Q: What is the target, and where does the binder sit on it?

A: It is a RidA family protein from a Chloroflexota bacterium. The binder, an antibody Fv, covers a site made mostly of loops, one rich in glycine and alanine.

Q: Here are the starting sequences.

Target: MPKKAINPDGLFKANFYSQGVRAGNTVFIAGQVGAVAAGTVAGGGNDFKAEAKQAMENIRKVVETAGGKMSDVVRLTCFMTDMGLGKDLYPAIEAAFPGVKPAVTAIVVKSLGSLTYKVEIEGTAVIE

Binder: VH: QVQLVQSGAEVKKPGSSVKVSCKASGGISHFNILSWVRQAPGQGLEWMGSILTFFGNKNYAQKFQGRVTITADESTSTAYMELSSLRSEDTAVYYCARIGGAGFDHWGQGTLVTVSS VL: DIQMTQSPSSVSASVGDRVTITCRASQGVGNFFNWYQQKPGKAPKLLIYAAKYLESGVPSRFSGSGSGTDFTLTISSLQPEDFATYYCQQVSTLFTFGQGTKVEIK

Backbone model:
Amino acid sequence: MPKKAINPDGLFKANFYSQGVRAGNTVFIAGQVGAVAAGTVAGGGNDFKAEAKQAMENIRKVVETAGGKMSDVVRLTCFMTDMGLGKDLYPAIEAAFPGVKPAVTAIVVKSLGSLTYKVEIEGTAVIE
Amino acid sequence: QVQLVQSGAEVKKPGSSVKVSCKASGGISHFNILSWVRQAPGQGLEWMGSILTFFGNKNYAQKFQGRVTITADESTSTAYMELSSLRSEDTAVYYCARIGGAGFDHWGQGTLVTVSS
Amino acid sequence: DIQMTQSPSSVSASVGDRVTITCRASQGVGNFFNWYQQKPGKAPKLLIYAAKYLESGVPSRFSGSGSGTDFTLTISSLQPEDFATYYCQQVSTLFTFGQGTKVEIK
Repeated sequence: MPKKAINPDGLFKANFYSQGVRAGNTVFIAGQVGAVAAGTVAGGGNDFKAEAKQAMENIRKVVETAGGKMSDVVRLTCFMTDMGLGKDLYPAIEAAFPGVKPAVTAIVVKSLGSLTYKVEIEGTAVIE
Repeated sequence: QVQLVQSGAEVKKPGSSVKVSCKASGGISHFNILSWVRQAPGQGLEWMGSILTFFGNKNYAQKFQGRVTITADESTSTAYMELSSLRSEDTAVYYCARIGGAGFDHWGQGTLVTVSS
Repeated sequence: DIQMTQSPSSVSASVGDRVTITCRASQGVGNFFNWYQQKPGKAPKLLIYAAKYLESGVPSRFSGSGSGTDFTLTISSLQPEDFATYYCQQVSTLFTFGQGTKVEIK
């Protein structure tokens, strides 16, 4: 099964991983934090709604660059740094997927790749 | 508490290179991005380049592409900026600064580099 | 390349004055925008981040506003320690500083 690396313009480009990988009709979306390509966090760590919205926008960029759309996303796994963030995270997911309900796991972790990140979201899309 | 301590002032001849160090007391892996910014006498701030400290990725301002090299050594908690082919207009104070997510919220004390014949 | 243009280049003002500094980006930067204060011989100090949030320890007389391309820093009542140079910065696409605005005592 051929594999294609997906690295959208406007997202961070890493030395050792791709932002997504498309294998056939399946897109694996690497964990997306609420930052732009410059590495700066939306809301500067003081506006979690902006941070969550940016993470969802980054997922959209990966899936659209892979040839899909947000309605093709079937799975999200969400990592938060505090349980109280769920009250803002879940509405951000709902807003990003109107009328479509992906399978969602959300858990609290001790930390993410930087102390300023409060959420990281990975996903899977199936394009047909 | 993060502190950024830079190497001392340097005097260089045109055509040579300078390498400025920046030691982070809390370790460089605690930063998201470490950046270099210079300021010529009486002039404004000029971003030169950055390293994403965990991933090692680098970005350089187009003006300095090909002359600047930014590196980091996690074992010594030190970042470096090397500027080659120095000219008199490269005389400036060179700052290292970190971005934890908001902006350049921690700055080194600055390193004066004087380029004169 | 995003260019950041500050206005004015300098301001002569008295203690107690309201001071307004503007910054225009050559293209939209959302709220990925900061203000810095720099005093002579010192490193810059982050003042405002994400267009409107005050950095810890920054007095409430400082405020930031705007989004997209047009941003404003306001000092509601200028104090002696506020005489400095102020820089705007975009952080959306890499990093670009404005040219600076010097606030001088009249």

How should I read the comparisons?

A: All structures and outcomes are computed predictions, with no binding measurements behind them. Each design is compared with its parent, the best so far. H: and L: mark the binder's heavy and light chains, and unprefixed residues are the target's. Numbering is sequential along each chain.

Q: Would you keep or drop a design with tryptophan in place of L:Leu94, in CDR-L3?

A: Keep it; predicted binding improves, making this the parent. Leucine only grazes Ala38, whereas tryptophan rests against it, probably because its broad ring reaches the small methyl group more easily. Elsewhere, L:Tyr49 trades packing against Asn46 for a hydrogen bond, H:Ile33 leaves Gly39, and H:Phe55 leaves Tyr17.

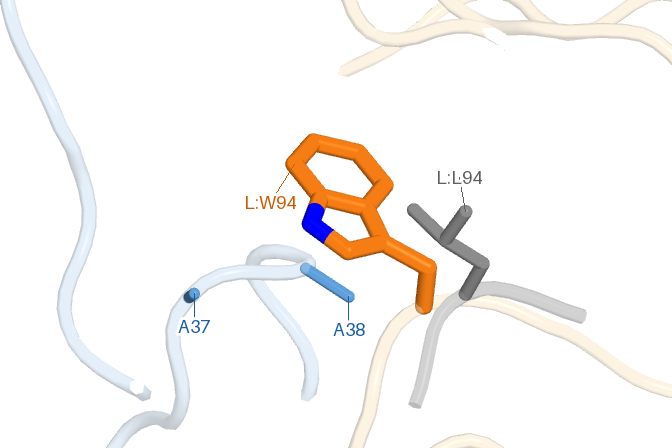
Tryptophan in place of L:Leu94 beside Ala37 and Ala38, with the old side chain gray, the new one orange and target residues blue. Only one of the repeated predictions is pictured each time, with dashes for its possible hydrogen bonds; the text counts only contacts that most of the models share.

Q: Judge glycine in place of L:Phe32 with phenylalanine in place of L:Tyr49. Does binding drop?

A: Yes, it is predicted to drop sharply, and no reliable pose emerges. In the parent, L:Phe32 of CDR-L1 covers Val36, Thr40 and Ala42, while framework residue L:Tyr49 lies against Gly44 and hydrogen-bonds to Asn46. Losing the first residue's ring or the second's hydroxyl could be responsible.

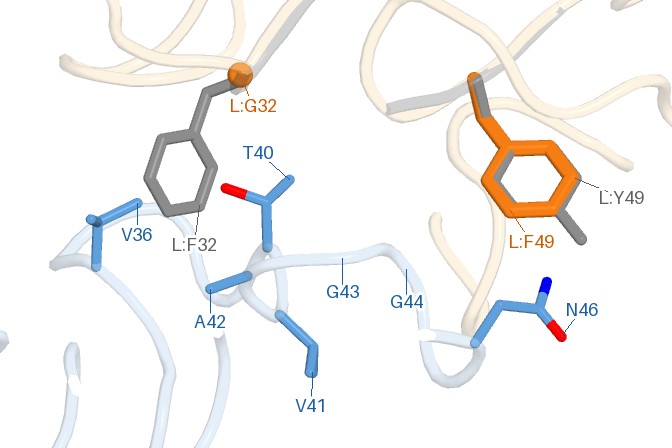
Glycine in place of L:Phe32 and phenylalanine in place of L:Tyr49, laid onto the parent's pose near Val36, Thr40, Ala42, Gly44 and Asn46.

Q: Where does valine in place of L:Phe95 stand relative to the parent?

A: Far behind in predicted binding. This CDR-L3 phenylalanine sits against Ala38, and with valine the binder cannot be placed with confidence. A short, branched side chain apparently cannot replace the ring, despite being hydrophobic.

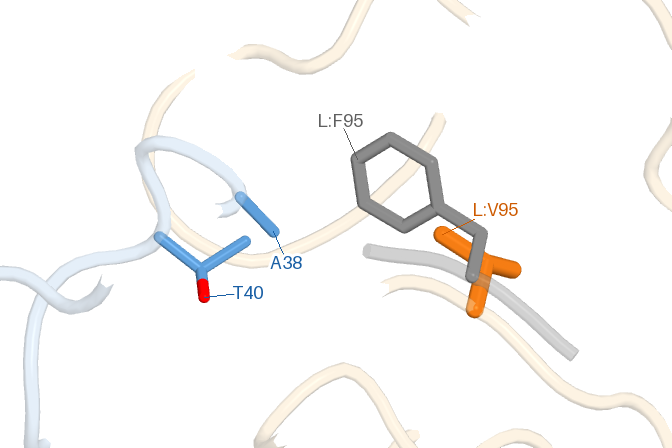
Valine in place of L:Phe95, with Ala38 and Thr40.

Q: Identify the impact of aspartate in place of H:Gly56 and isoleucine in place of L:Phe32.

A: Modelled binding strength decreases greatly, leaving the pose uncertain. Aspartate adds charge and restricts the CDR-H2 backbone where glycine just brushes Asn15. Isoleucine removes the flat face covering Val36, Thr40 and Ala42. Either change could do the damage.

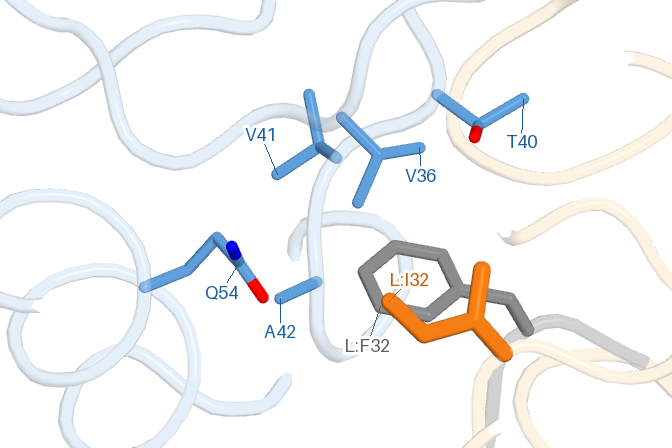
Isoleucine in place of L:Phe32, with Val36, Thr40 and Ala42.

Q: How's binding affected by valine in place of L:Phe32 and leucine in place of L:Val91?

A: Very negatively, the prediction says, with no dependable arrangement of the complex. Both parent residues touch Thr40, and L:Val91 in CDR-L3 also hydrogen-bonds to it through its backbone. Shrinking one side chain while enlarging the other may spoil the fit around that threonine.

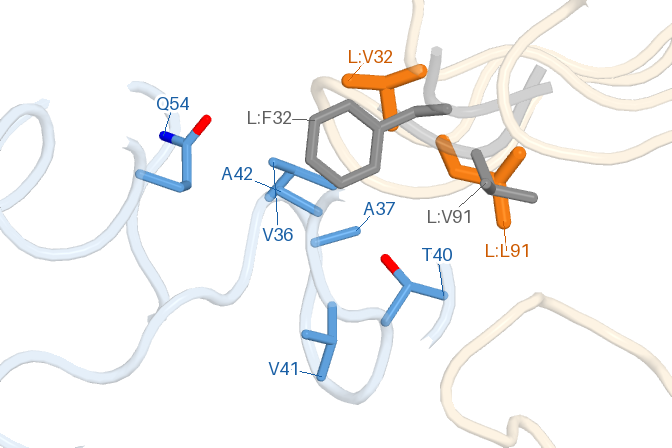
Valine in place of L:Phe32 and leucine in place of L:Val91, with Val36, Thr40 and Ala42.

Q: Keep or drop methionine in place of L:Phe32 with glycine in place of L:Ser92?

A: Drop it; predicted binding suffers. Methionine still reaches Val36, Thr40 and Ala42, glycine skims Val36 as serine does, and H:Phe55 regains Tyr17. The contacts don't explain the loss, though both new residues are more flexible and may cost more to hold in place.

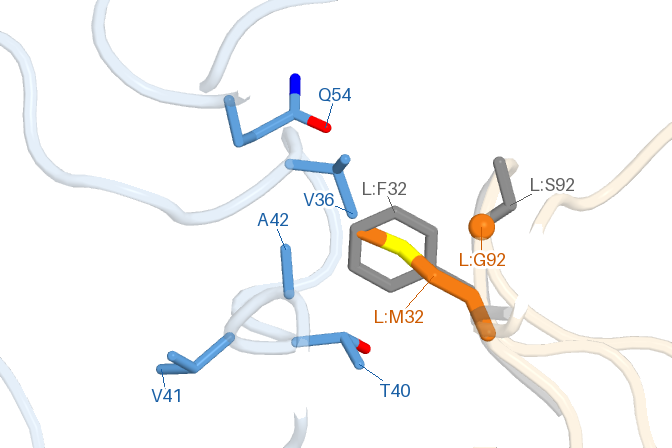
Methionine in place of L:Phe32 and glycine in place of L:Ser92, with Val36, Thr40 and Ala42.

Q: Does binding fall with leucine in place of H:Phe54 and alanine in place of H:Gly101?

A: No, computed binding climbs, and both substitutions carry forward. In CDR-H3, alanine keeps glycine's backbone-to-backbone hydrogen bond with Val41 and adds packing against Val41 and Thr116. L:Tyr49 also settles back against Asn46. Neither residue at H:54, in CDR-H2, touches the target steadily, so a methyl group filling a small gap is the likelier explanation, though the pairing leaves that unproven.

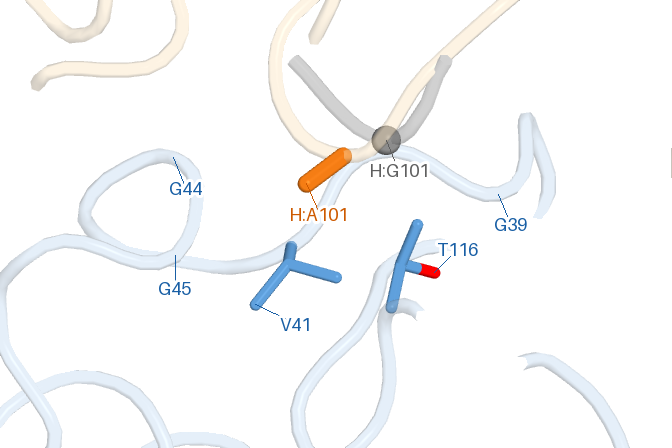
Alanine in place of H:Gly101, with Val41 and Thr116.

Q: Where does histidine in place of H:Asn32 stand against this parent?

A: About level in predicted binding, so the parent stays. Neither side chain at this CDR-H1 position has a lasting target contact. The backbone hydrogen bond from H:Phe55 to Asn15 disappears at no evident cost.

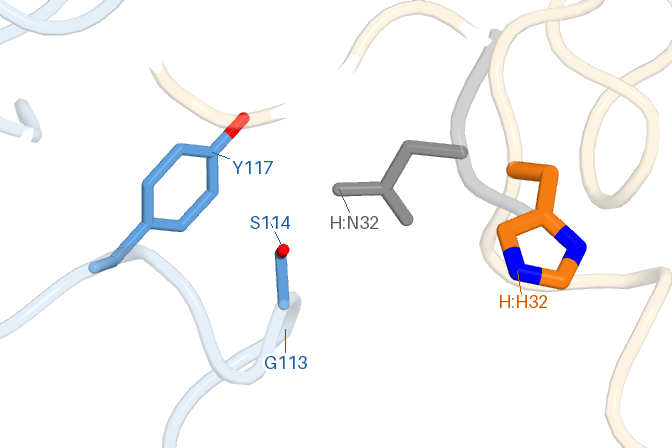
Histidine in place of H:Asn32, with Gly113, Ser114 and Tyr117.

Q: What is the impact of tyrosine in place of H:Phe55 and leucine in place of L:Phe32?

A: Expected binding strength decreases steeply, and there is no trustworthy pose. In the parent, H:Phe55 of CDR-H2 meets Phe16 and bonds to Asn15 through its backbone, while L:Phe32 spans Val36, Thr40, Ala42 and Gln54. Leucine may cover that stretch poorly, but tyrosine's added hydroxyl could also interfere.

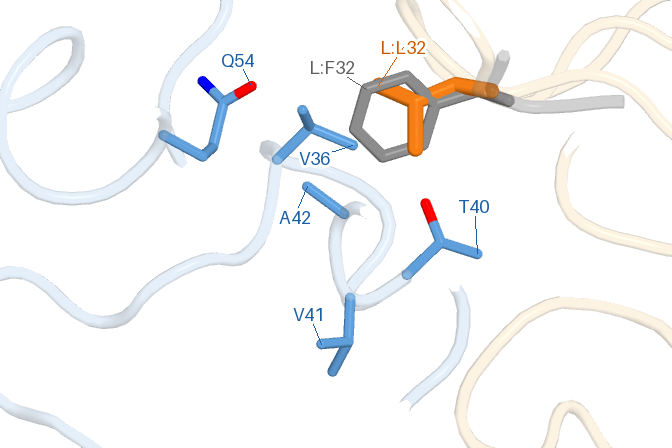
Leucine in place of L:Phe32, with Val36, Thr40, Ala42 and Gln54.

Q: How's binding affected by glutamine in place of H:Asn57 and threonine in place of L:Asn31?

A: Positively, as modelled, and this becomes the parent. In CDR-H2, glutamine keeps asparagine's contacts with Phe12 and Asn15 and its hydrogen bond to the Lys13 backbone. It also reaches Ala14, and its bond to Asn15 now goes to the backbone, while H:Phe55 loses its own bond there. The longer amide may suit this loop's exposed main chain. L:31, in CDR-L1, has no steady contact before or after, but could contribute indirectly.

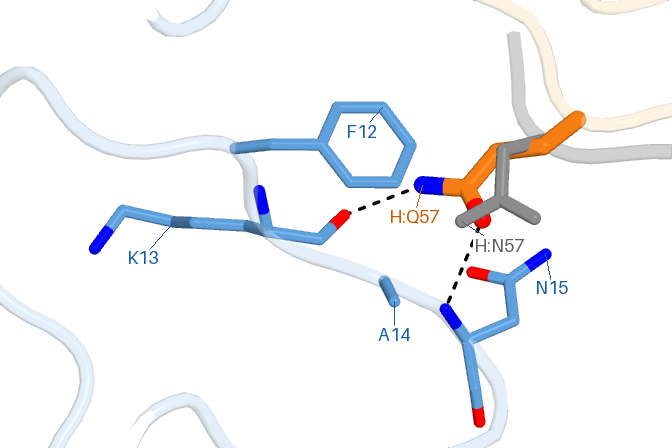
Glutamine in place of H:Asn57, with Phe12, Lys13, Ala14 and Asn15.

Q: Would you keep or drop glutamine in place of H:Ile99 with alanine in place of L:Phe32?

A: Drop it; predicted binding suffers badly. In CDR-H3, isoleucine only skims Ala38 and Thr40, whereas glutamine meets Gly39 and hydrogen-bonds to Thr40. But alanine gives up the ring's hold on Val36 and Thr40 through Ala42, merely brushing Val36 and Ala37. The binder shifts, bringing L:Trp94 onto Phe12 and losing packing at Gly43, Gly44 and Asn46. The new contacts apparently cannot compensate.

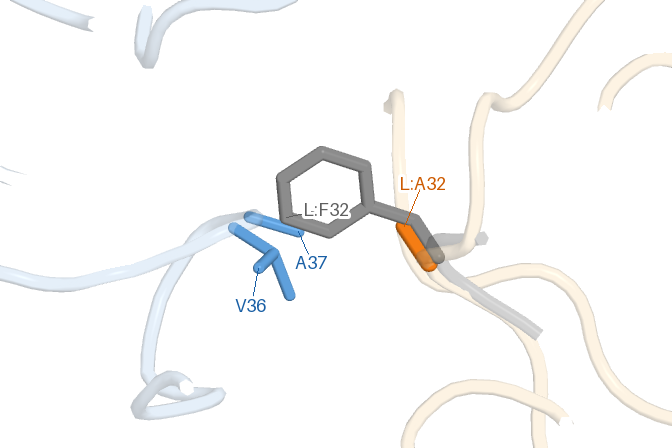
Alanine in place of L:Phe32 near Val36 and Ala37, with the parent laid onto the new pose.

Q: Judge tyrosine in place of L:Phe95. Does binding drop?

A: No, it holds steady in the prediction, and the parent is retained. Tyrosine preserves the contact with Ala38 and adds a hydrogen bond to its backbone. Taken with the valine result, this suggests the ring is what matters; the new bond may only repay the cost of taking the hydroxyl out of water.

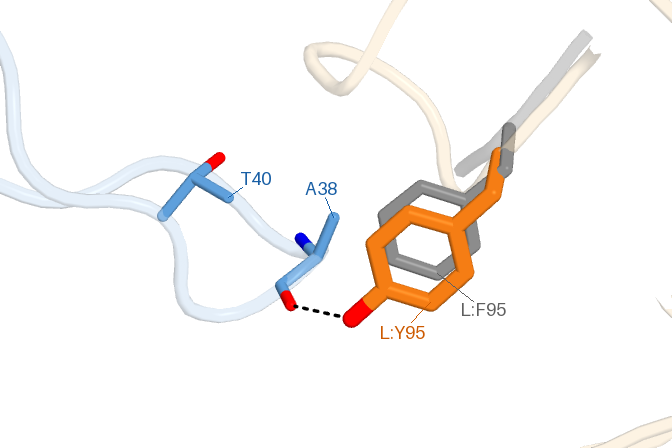
Tyrosine in place of L:Phe95, with Ala38 and Thr40.

Q: Where does a design with tyrosine in place of both H:Ala101 and L:Phe32 stand?

A: Behind the parent in computed binding. H:Tyr101 keeps alanine's contacts and adds Gly44 and Gly45, but H:Ala102 loses Gly44. L:Tyr32 gains a hydrogen bond to Gln54 and loses Val41, while H:Asn32 gains bonds to Ser114 and Thr116. Extra contacts need not mean a better fit: the added bulk at either position may disturb packing against the loop.

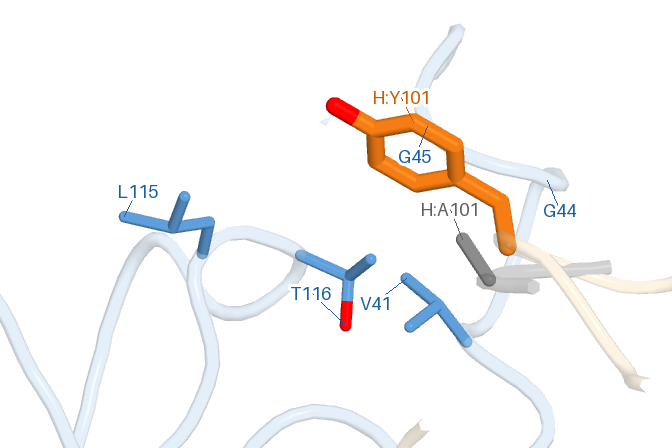
Tyrosine in place of H:Ala101, with Val41, Gly44, Gly45 and Thr116.

Q: Identify the impact of methionine in place of H:Leu52 and tyrosine in place of L:Trp94.

A: Predicted binding strength is essentially unaffected, so neither is adopted. Methionine lies against Phe12 from CDR-H2 just as leucine does, and tyrosine retains Ala38 while adding Ala37. Each preserves the character of its position, aliphatic in one case and aromatic in the other, which may explain the tie.

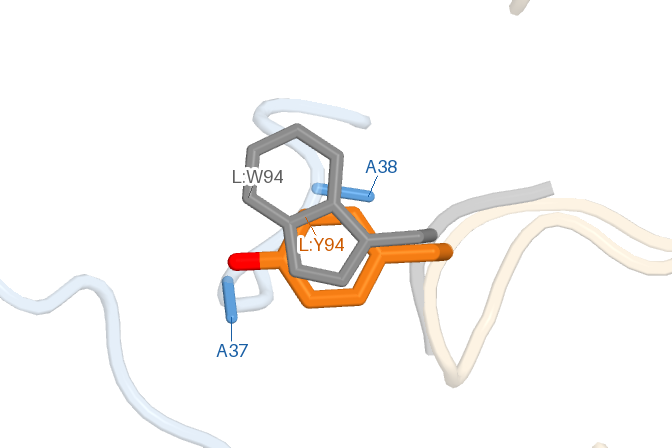
Tyrosine in place of L:Trp94, with Ala37 and Ala38.

Q: How's binding affected by arginine in place of H:Phe31?

A: It isn't, really, according to the prediction, and the parent stands. Phenylalanine at this CDR-H1 position has no stable contact, while arginine reaches Gly113 and Ser114. A flexible side chain touching the rim without forming a salt bridge probably earns little.

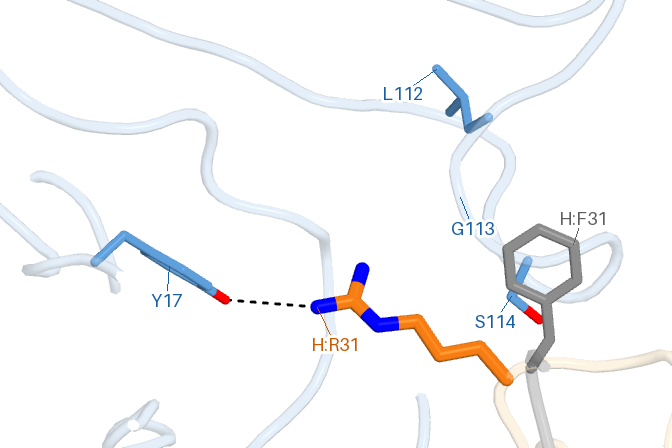
Arginine in place of H:Phe31, with Gly113 and Ser114.

Q: Keep or drop tyrosine in place of L:Ser92?

A: Either way; modelled binding hardly shifts, so serine stays. Tyrosine turns a glancing CDR-L3 contact with Val36 into full packing, while H:Ile33 picks up Ala38 and H:Phe55 picks up Phe12. The contacts don't reveal why this brings no benefit.

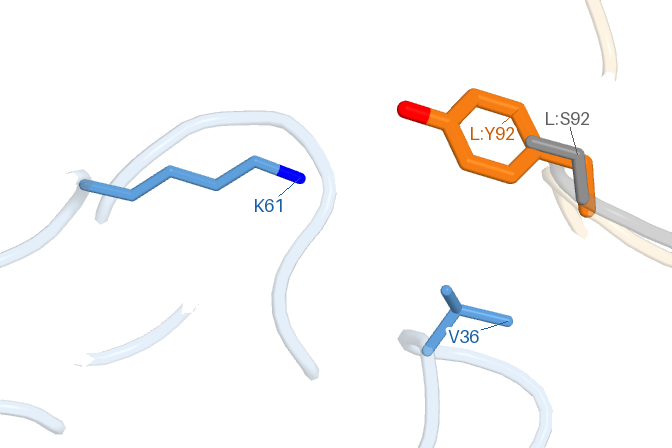
Tyrosine in place of L:Ser92, with Val36 and Lys61.

Q: Does binding drop with histidine in place of L:Ala50 and phenylalanine in place of L:Trp94?

A: Yes, it is expected to drop. In CDR-L2, histidine keeps alanine's contact with Gly43, bonds to that residue's backbone and reaches Ala42. L:Ser92 also gains a backbone-to-backbone hydrogen bond with Ala38. However, phenylalanine only grazes Ala37 and Ala38, where tryptophan sits firmly on Ala38. That looser fit or the cost of burying a polar histidine could outweigh the gains.

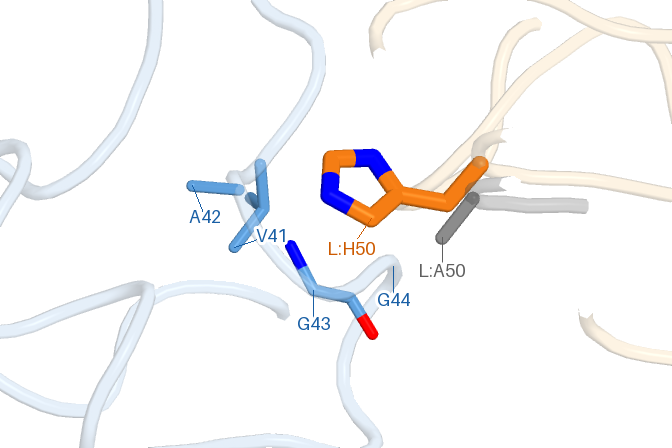
Histidine in place of L:Ala50, with Ala42 and Gly43.

Q: Which design is best overall?

A: The one with tryptophan in place of L:Leu94, leucine in place of H:Phe54, alanine in place of H:Gly101, glutamine in place of H:Asn57 and threonine in place of L:Asn31. It is predicted to bind far better than the starting design, and its interface is modelled with confidence.

Final design: VH: QVQLVQSGAEVKKPGSSVKVSCKASGGISHFNILSWVRQAPGQGLEWMGSILTLFGQKNYAQKFQGRVTITADESTSTAYMELSSLRSEDTAVYYCARIGAAGFDHWGQGTLVTVSS VL: DIQMTQSPSSVSASVGDRVTITCRASQGVGTFFNWYQQKPGKAPKLLIYAAKYLESGVPSRFSGSGSGTDFTLTISSLQPEDFATYYCQQVSTWFTFGQGTKVEIK

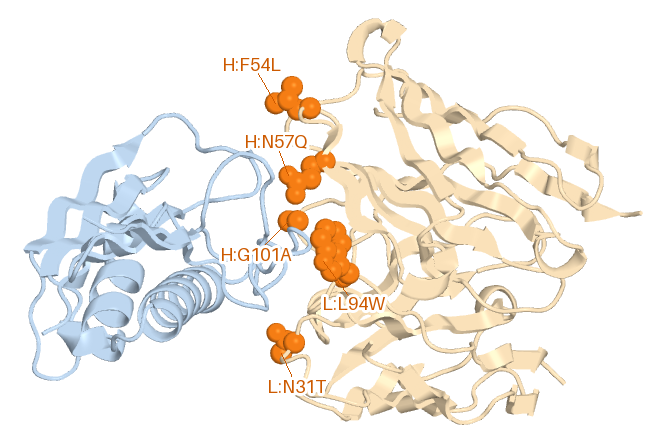
The whole final complex, with the target pale blue, the binder pale orange and side chains that differ from the start as orange spheres.

Q: So what does this target want from a binder?

A: The predictions favor aromatic faces against the small residues of the loop from Val36 to Asn46. L:Phe32 appears central: every design replacing it loses ground, less severely with methionine or tyrosine, although each also carries a second substitution. Beside Ala38, L:95 accepts phenylalanine or tyrosine, and L:94 prefers tryptophan to leucine, with tyrosine a plausible alternative. L:Val91 holds Thr40, while L:Tyr49 and L:Tyr53 meet Asn46.

Close to that loop, the favored design uses alanines at H:101, H:102 and L:50, preserving the backbone bond to Val41. On the loop from Phe12 to Phe16, it pairs hydrophobic H:Leu52 and H:Phe55 with an amide at H:57 that bonds to the main chain.

The predictions argue against small or branched aliphatic residues at L:32, valine at L:95 and, more tentatively, bulky rings at H:101 or L:50. Extra contacts at the rim bring no predicted gain, so preserving the aromatic packing on the central loop comes first.